Biochemist: The target is a C2 domain-containing protein from Didymodactylos carnosus: MFCLEKCKQERKTHSIIYTMGRLTVEVLEGRHLKNEDIGGEDDAYVELWLLDDQKDKQRTKVVNNSNNPKWKETLVFDLGGKKYDYLQVAVYDKDPVGQDHIGSAKVDLKNVYGSGESIEWITLAPGAGGTAINGLIHLKMKYEN

The starting design is a 72-residue minibinder: QEENSKFKYYVSQGKDQGTGETFTFFSLFEKEDGKWYEVLLIAIYANGEVKSSDDTRFPISEIDLEDYSSSQ

A model of the two together, with the target as the first chain:
């Protein structure tokens, strides 16, 4: 019980500091996304997060009936003065009873921090860090300090 | 003037999420019965390795395809 009141003090100043550093991620499109069913098309959406516990998770809208969806949707992450190593990406196919995982990526943010922006096609794999390809995702990222 | 071309293509670069390596990818599109499909995706790596998607046809709208083709 020794640190509760100090933690409260630090939390009040936290909101002022956390206007510093921003990662903007534009989820442009997917390509050649794996189908669950033969001849069917995906109802695809993308989840993005920076934190290991996924509390900052954000998602795109669903693009219906496409294996080459164009989301063109911008998601913004406030960094609070921190530089995370990776952006975690997971792509799902939405169905009436739930969702099926299409593919994932673990996107290295080093170039974005260095140059301030990047636009890249990135492979999607069955699990982050794998080498199999379940499609591609096109991301435009911007870092503002 | 050329009538409907039955084929179009798109070339760009991507990054392998597993290795961090850059690759060039090539998409081939085919028009069938008035609709466009992506019929081939090939990824070519700096070491000469080639990966391809070889067993699916993915519908693509003319609007989306026009965006890709005009960026050649």
């Amino acid at each position: 019980m020794f640190c509760l009141e100090k933690c409260k003090q630090e939390r009040k100043t936290h909101s002022i500091i956390y206007t510093m550093g921003r990662l903007t991620v534009e989820v442009l499109e997917g390509r050649h996304l794996k189908n669950e069913d033969i001849g069917g098309e995906d109802d695809a959406y993308v989840e993005l997060w920076l934190l290991d516990d996924q509390k900052d998770k954000q998602r795109t809208k669903v693009v219906n009936n496409s294996n080459n969806p164009k989301w063109k949707e911008t998601l913004v992450f406030d960094l609070g003065g921190k530089k995370y190593d990776y952006l975690q990406v997971a792509v799902y196919d939405k169905d009436p009873v739930g969702q099926d995982h299409i593919g994932s990526a673990k996107v290295d943010l080093k170039n974005v921090y260095g140059s301030g922006e990047s636009i890249e096609w990135i492979t999607l794999a069955p699990g982050a860090g794998g080498t199999a390809i379940n499609g591609l995702i096109h991301l435009k990222m911007k870092y503002e300090n | 003037q050329e009538e409907n071309s039955k084929f179009k293509y798109y070339v760009s670069q991507g990054k392998d999420q597993g290795t961090g390596e850059t690759f060039t990818f090539f998409s081939l599109f085919e028009k069938e019965d008035g609709k466009w499909y992506e019929v081939l995706l090939i990824a070519i790596y700096a070491n000469g390795e080639v990966k391809s998607s070889d067993d699916t046809r993915f519908p693509i709208s003319e609007i989306d395809l026009e965006d890709y083709s005009s960026s050649q």

How does it sit?

Structural biologist: Every structure and outcome here is computed by a prediction model, with nothing measured in a lab. The binder's first strand pairs with target Trp121 and Thr123. Binder Phe23 and Phe25 cover target Leu136, the later strands surround target Arg31 and His32, and a long loop reaches toward target Glu41 and Lys70.

Biochemist: Take Lys15→Arg/Glu38→Asp/Ile60→Asp. Lys15 in strand 1 salt-bridges target Glu120, Glu38 in strand 3 engages target Arg31 and His32, and loop residue Ile60 has no steady partner. Tighter, looser or the same?

Structural biologist: Much tighter, by prediction, so this becomes the current lead. Arg15 keeps the salt bridge and adds packing. Asp38 trades target Arg31 for Asn68, while Asp60 hydrogen-bonds to target Ser66, Asn68 and nearby backbone. Anchoring that polar loop may outweigh sitting near the negative target Glu41, though no edit is isolated.

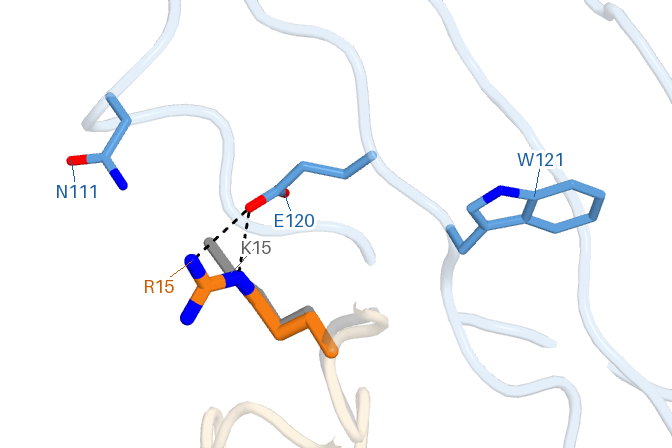
Lys15→Arg near target Glu120 and Trp121, with the old side chain gray, the new one orange and target residues blue. In every panel, a dashed line is a polar contact in that particular model; the text follows the consensus of the predictions, so the two can differ.

Biochemist: Loop residue Gln17 packs against target Ala105 and Ile122, Phe58 against target His32 and Asn67, and Leu40 in strand 3 grazes His32. True or false: Gln17→Ser/Leu40→Glu/Phe58→Lys favors binding over the current lead.

Structural biologist: False; it is predicted to disfavor binding. Ser17 gives up target Ile122 but adds hydrogen bonding to Thr123, Glu40 stays peripheral, and Lys58 moves to target Asn35. Losing the aromatic packing may be the cost.

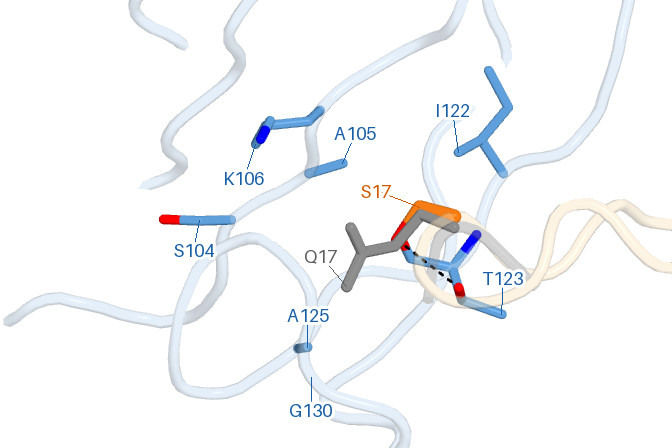
Gln17→Ser near target Ala105, Ile122 and Thr123.

Biochemist: I'm worried about Ser12→Thr/Gln17→Glu/Phe25→Lys/Asp64→Pro. Besides Gln17, it alters Ser12, which skims target Trp121; Phe25 in strand 2, against target Trp121 and Leu136; and Asp64, salt-bridged to target Lys70. Should I be?

Structural biologist: Yes, predicted binding worsens sharply, and the model finds no reliable placement. Putting lysine on a hydrophobic patch is one plausible cause.

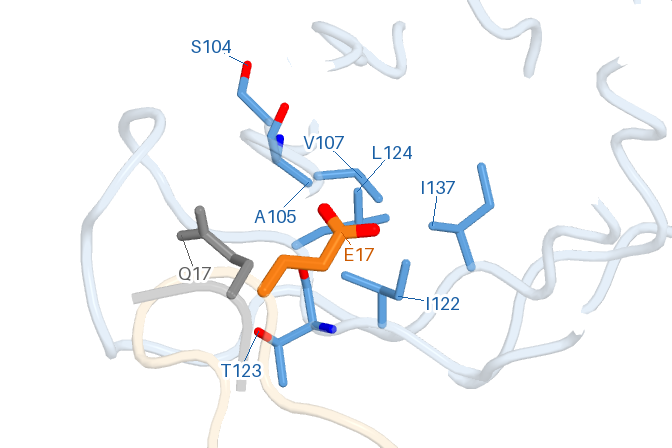
Gln17→Glu, laid onto the earlier design's pose, near target Ala105, Ile122 and Thr123.

Biochemist: Gln17→Lys/Phe25→Tyr/Asp60→Tyr changes the residues facing target Ala105, Trp121 and Ser66, respectively. My claim is that it binds about as well as the current lead.

Structural biologist: False; it is expected to bind far worse, with no trustworthy pose. Tyrosine probably cannot reproduce Asp60's compact hydrogen bonding, but the other edits could contribute.

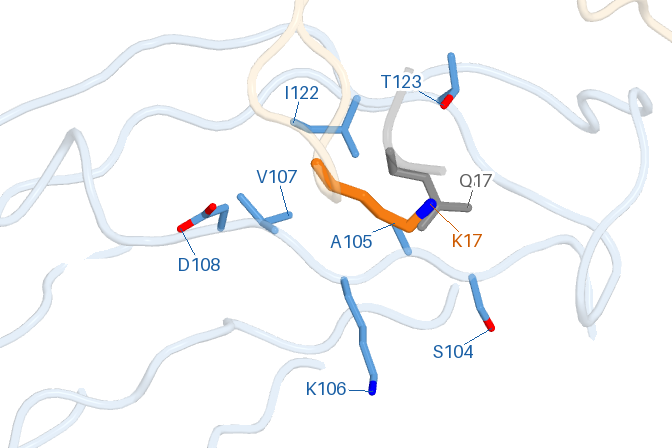
Gln17→Lys near target Ala105, Lys106 and Ile122.

Biochemist: Your verdict on Phe25→Leu/Asp38→Glu/Glu62→Tyr? Phe25 covers target Trp121 and Leu136, Asp38 bonds to target His32 and Asn68, and loop residue Glu62 leans on target Asn65.

Structural biologist: Looser, in the model, and the binder shifts. Leu25 keeps its partners, Glu38 exchanges target Asn68 for Arg31, and Tyr62 finds no lasting contact. Restoring the Arg31 salt bridge apparently isn't enough to compensate.

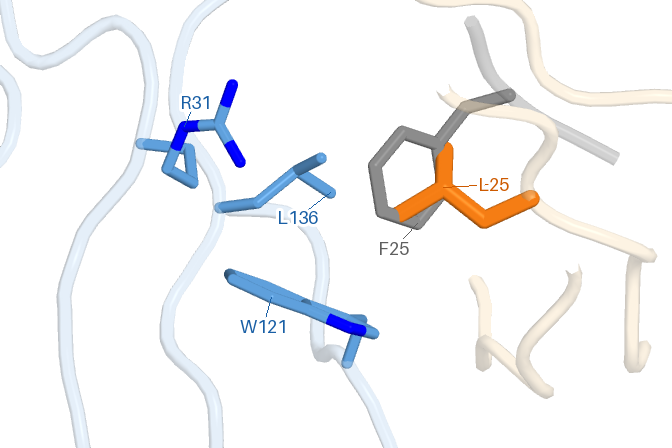
Phe25→Leu near target Arg31, Trp121 and Leu136.

Biochemist: Ser53 in strand 4 hydrogen-bonds to target His32, Gln17 lies against target Ala105 and Ile122, and loop residues Asp55 and Thr56 lack steady partners. True or false: Gln17→Ser/Ser53→Val/Asp55→Gly/Thr56→Ser favors binding.

Structural biologist: True, as predicted, and all of these edits carry forward into the current lead. Ser17 bonds to target Thr123, Ser56 to target Glu41, and the backbones of Val53 and Asp54 to target His32. Binder Phe58 relocates to target Gly40. Gly55 hardly meets the target, but its flexibility may let the loop settle. Ser17 also appeared in a losing step, so its own effect is unclear.

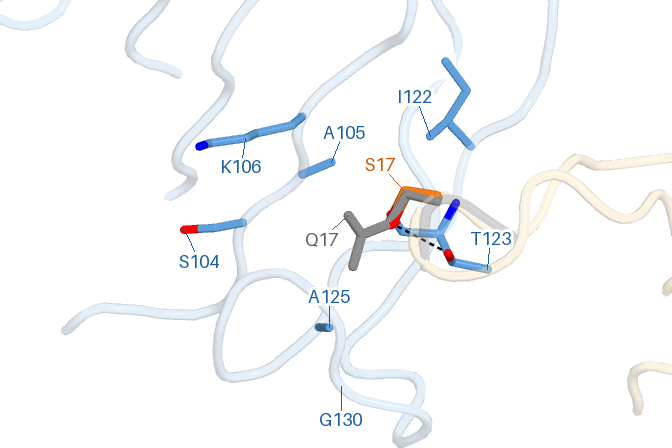
Gln17→Ser near target Ala105, Lys106 and Thr123.

Biochemist: Should Tyr10→Leu/Ser17→Lys/Phe25→Leu/Asp60→Glu worry me? Tyr10 in strand 1 brushes target Arg31 and Trp121, while the others engage target Thr123, Leu136 and Asn68, respectively.

Structural biologist: Yes, binding is predicted to fall steeply, and no convincing complex emerges. Longer side chains at binder positions 17 and 60 may disrupt close-range hydrogen bonds.

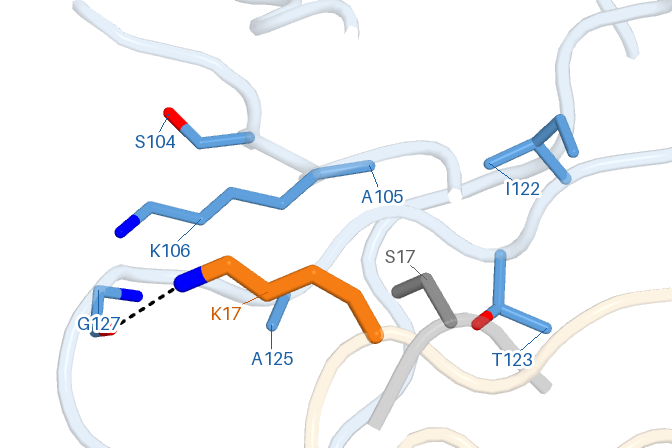
Ser17→Lys near target Ala105, Lys106 and Thr123.

Biochemist: Ser17 holds target Thr123, Asp38 holds target His32 and Asn68, and Lys51 in strand 4 reaches target Thr131's backbone and Ile133. Is it true that Ser17→Asp/Asp38→Glu/Lys51→Ala binds about like the current lead?

Structural biologist: No, it is computed to bind far worse, and its placement is uncertain. Alanine lacks lysine's reach, but several anchors change together, so I can't single one out.

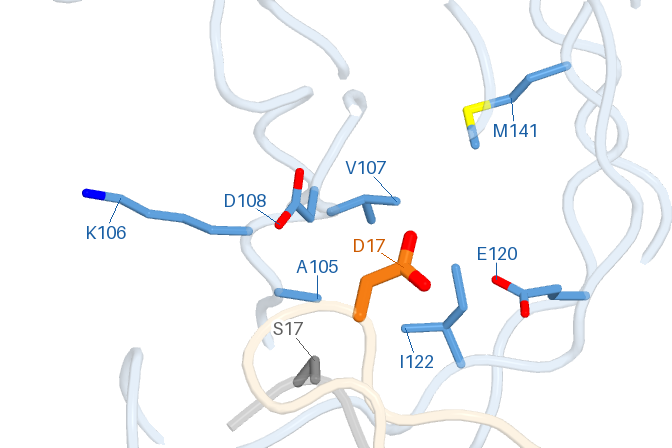
Ser17→Asp, laid onto the earlier design's pose, near target Ala105, Lys106 and Ile122.

Biochemist: Tighter, looser or the same for Tyr10→Phe/Val53→Ser/Ser56→Thr/Asp60→Val? Tyr10 is marginal, Val53 meets target His32, Ser56 target Glu41, and Asp60 target Ser66 through Asn68.

Structural biologist: Predicted looser. Phe10 packs against target Trp121, but Ser53 lacks the backbone bond to His32, Thr56 lets go of Glu41, and Val60 has no stable partner. The lost polar contacts probably outweigh the added packing.

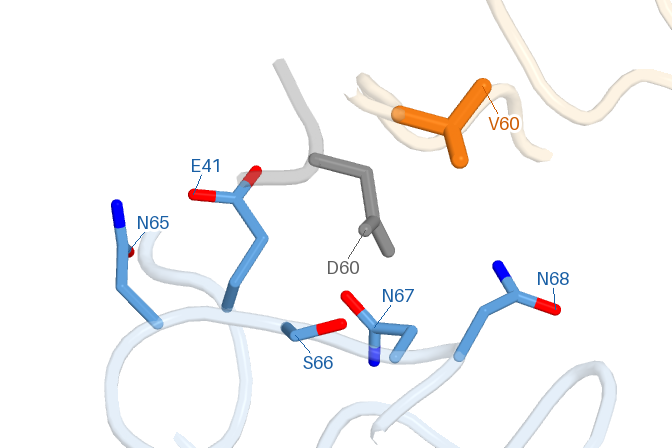
Asp60→Val near target Glu41, Ser66 and Asn68.

Biochemist: Leu41 in strand 3 spans target His32 and Leu136, Ser56 bonds to target Glu41, and Arg57 and Asp64 only graze target Ile38 and Lys70. True or false: Leu41→Val/Ser56→Phe/Arg57→Tyr/Asp64→Thr improves binding.

Structural biologist: False; the model strongly disfavors it. Val41 no longer reaches target Leu136, neither new aromatic finds a partner, and Thr64 stays marginal. Backbone bonds to target His32 also disappear, suggesting a poorer fit there.

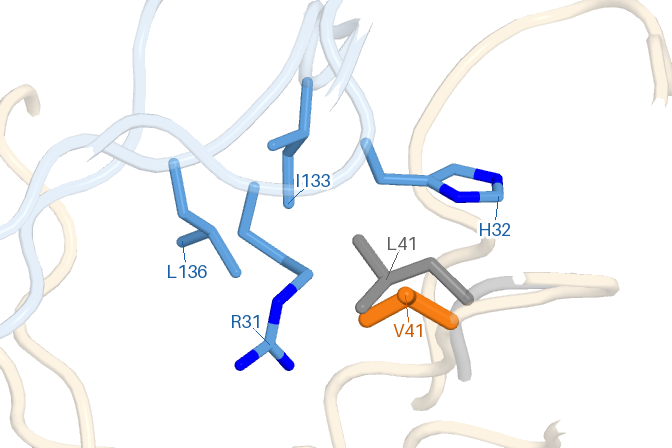
Leu41→Val near target His32, Ile133 and Leu136.

Biochemist: Might Tyr10→Trp/Ser17→Tyr/Leu41→Asn/Pro59→Tyr wreck binding? Ser17 contacts target Thr123 and Leu41 target His32 and Leu136, while Tyr10 and Pro59 make only glancing contact.

Structural biologist: Yes, a large loss is predicted. Trp10 packs against target Trp121, and Tyr59 touches nothing consistently. Tyr17 turns to target Lys106, keeping only its backbone bond to Thr123. Asn41 bonds to target His32 but abandons Leu136, which likely needs a nonpolar neighbor.

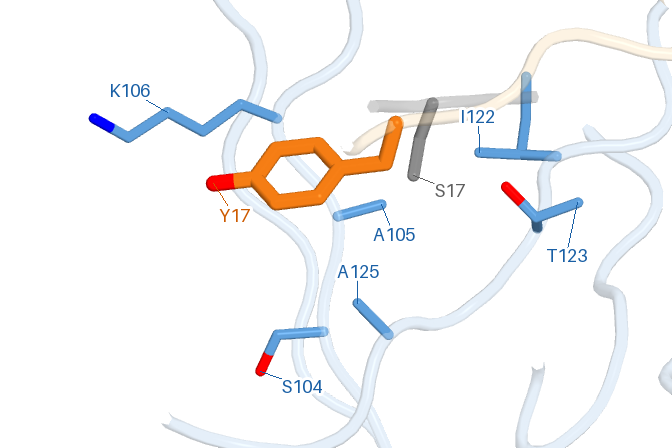
Ser17→Tyr near target Ala105, Lys106 and Thr123.

Biochemist: I claim Phe25→Tyr/Leu40→Tyr/Lys51→Asn/Asp64→Ile leaves binding about equal. Phe25 covers target Trp121 and Leu136, Lys51 meets target Thr131 and Ile133, and Leu40 and Asp64 are peripheral.

Structural biologist: False; modelled binding is far worse, and the pose moves. Tyr25 keeps its packing and bonds to target Arg31, but binder Ser27 loses that partner. Asn51 seems too short to reach target Thr131, while Tyr40 and Ile64 add little.

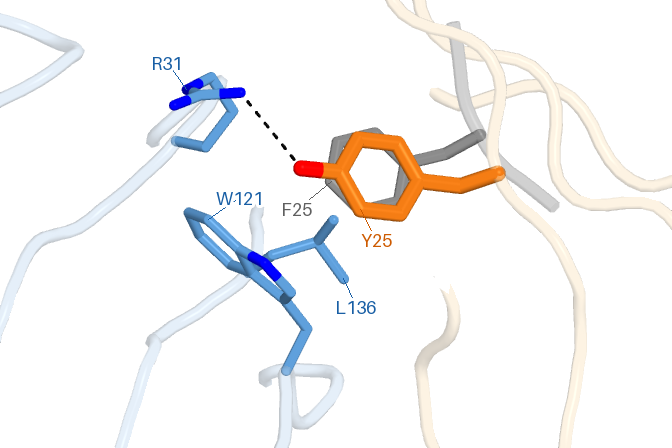
Phe25→Tyr near target Arg31, Trp121 and Leu136.

Biochemist: And the verdict on Asp16→Asn/Phe29→Trp/Ser61→Asn? Asp16 skims target Thr123, Phe29 in strand 2 rests on target Arg31, and loop residue Ser61 bonds to the backbone of target Asn64 and Asn65.

Structural biologist: Looser, the prediction says. Asn16 gains target Thr131's backbone and Trp29 moves to target Asn68, but Asn61 loses its hydrogen bonds. That close approach may require a small side chain.

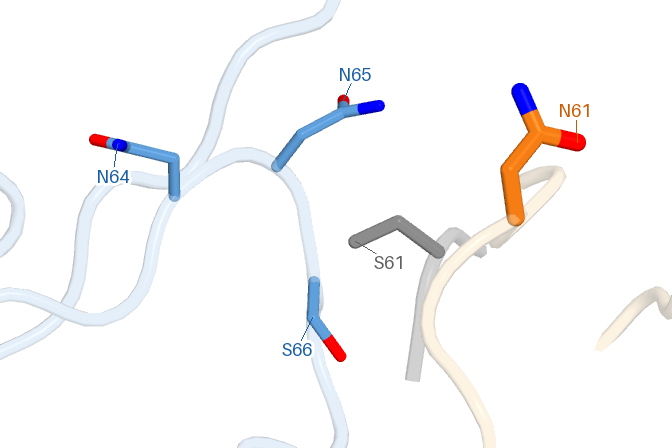
Ser61→Asn near target Asn64, Asn65 and Ser66.

Biochemist: Tyr10 and Leu40 lie at the fringe, Leu41 meets target His32 and Leu136, and Ser56 meets target Glu41. True or false: Tyr10→Phe/Leu40→Val/Leu41→Ile/Ser56→Arg favors binding.

Structural biologist: False; weaker binding is expected. Phe10 and Val40 remain marginal, and Ile41 keeps both partners. Arg56 forms no salt bridge with target Glu41, so losing serine's hydrogen bond may matter.

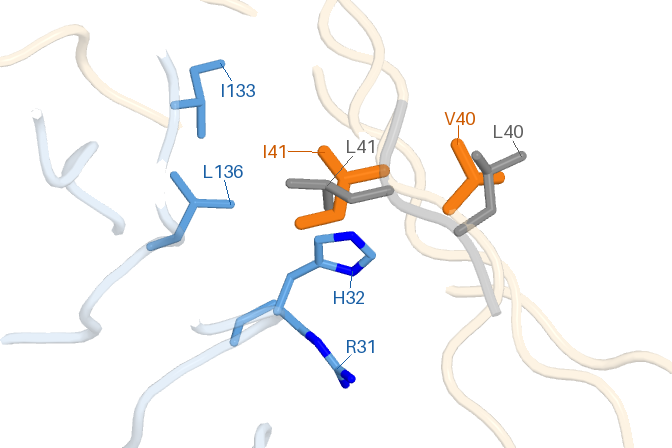
Leu41→Ile/Leu40→Val near target His32, Ile133 and Leu136.

Biochemist: Is Gln13→Lys/Phe29→Tyr/Glu62→Asn cause for concern? Gln13 brushes target Trp121, Phe29 rests on target Arg31, and Glu62 now lies along target Val63, Ser66 and Pro69, bonding to Lys70.

Structural biologist: Yes, binding is predicted to worsen. Lys13 changes little, and Tyr29 moves to target His32 and Asn68. Asn62 detaches, perhaps lacking glutamate's reach.

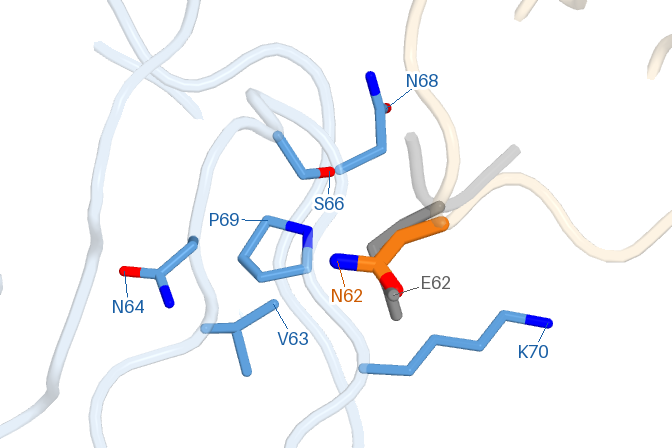
Glu62→Asn near target Val63, Pro69 and Lys70.

Biochemist: Gly14 in strand 1 just meets target Trp121, Asp38 bonds to target His32 and Asn68, and Ser61 to target Asn64 and Asn65. My claim: Gly14→Asp/Asp38→Gln/Ser61→Val matches the current lead.

Structural biologist: False; predicted binding is much worse, with no dependable pose to inspect. Valine lacks serine's hydroxyl, and aspartate might crowd the strand pairing, but both explanations are conjecture.

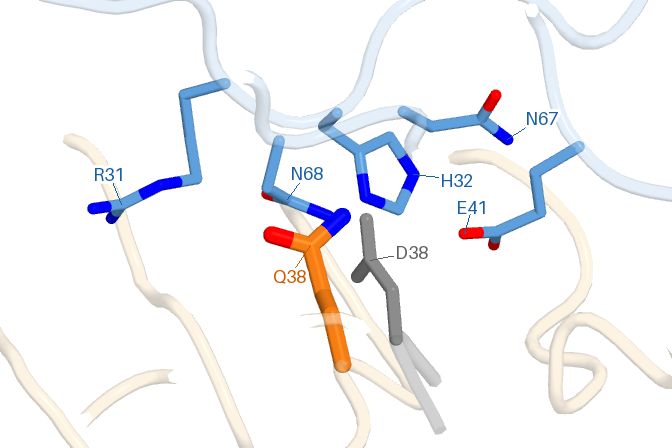
Asp38→Gln, laid onto the earlier design's pose, near target Arg31, His32 and Asn68.

Biochemist: How about Tyr10→Phe/Phe58→His/Pro59→Ala/Ser61→Thr: tighter, looser or the same? Phe58 covers target Ile38, Gly39 and Gly40, Ser61 grips target backbone, and Tyr10 and Pro59 make slight contact.

Structural biologist: Looser, as modelled. Phe10 packs against target Trp121 and Ala59 stays marginal, but His58 moves to target Asn35 and Thr61 disengages. Binder Ser56 also releases target Glu41, suggesting that these loop contacts depend on one another.

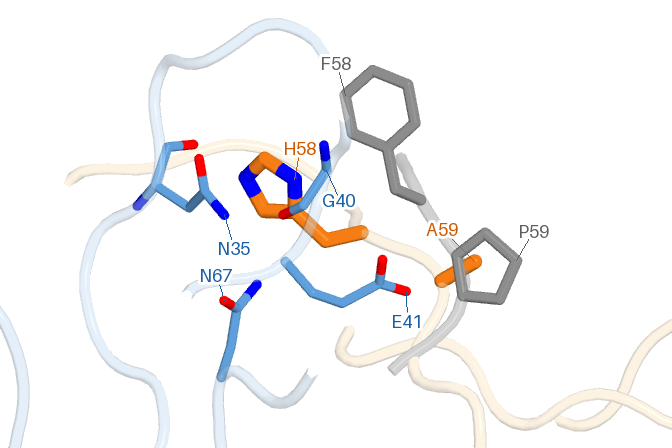
Phe58→His/Pro59→Ala, with the old binder laid onto the new pose, near target Asn35, Gly40 and Glu41.

Biochemist: Which design is best overall?

Structural biologist: The one from step six, carrying Lys15→Arg/Gln17→Ser/Glu38→Asp/Ser53→Val/Asp55→Gly/Thr56→Ser/Ile60→Asp. It is predicted to bind far better than the start, with a confidently modelled interface: QEENSKFKYYVSQGRDSGTGETFTFFSLFEKEDGKWYDVLLIAIYANGEVKSVDGSRFPDSEIDLEDYSSSQ

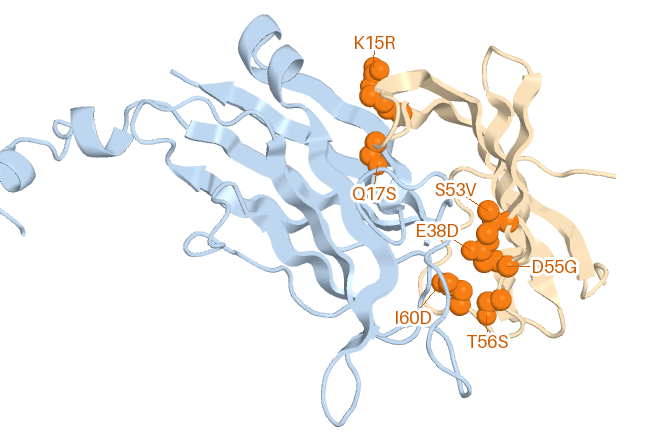
The whole final complex, with the target pale blue, the binder pale orange and side chains that differ from the start as orange spheres.

Biochemist: So what does this target want?

Structural biologist: The predictions favor strand pairing along target Trp121 and Thr123, with binder Arg15 meeting target Glu120 and a small polar Ser17 beside Thr123. They favor hydrophobic Phe23, Phe25 and Leu41 over target Leu136, a short acidic Asp38 and nonpolar Val53 at target His32, and a long Lys51 reaching target Thr131. Binder Ser27 and Phe29 attend to target Arg31.

In the binder's long loop, they favor Ser56 at target Glu41, aromatic Phe58 over target Gly39 and Gly40, and Asp60, Ser61 and Glu62 hydrogen-bonding along target Asn64 to Lys70.

Since edits always come in groups, individual preferences remain inferences. Still, the predictions argue against charged or bulky residues at binder position 17, shortening 41 or 51, lengthening 38, and replacing Phe25 or the polar residues at 56 and 60 to 62.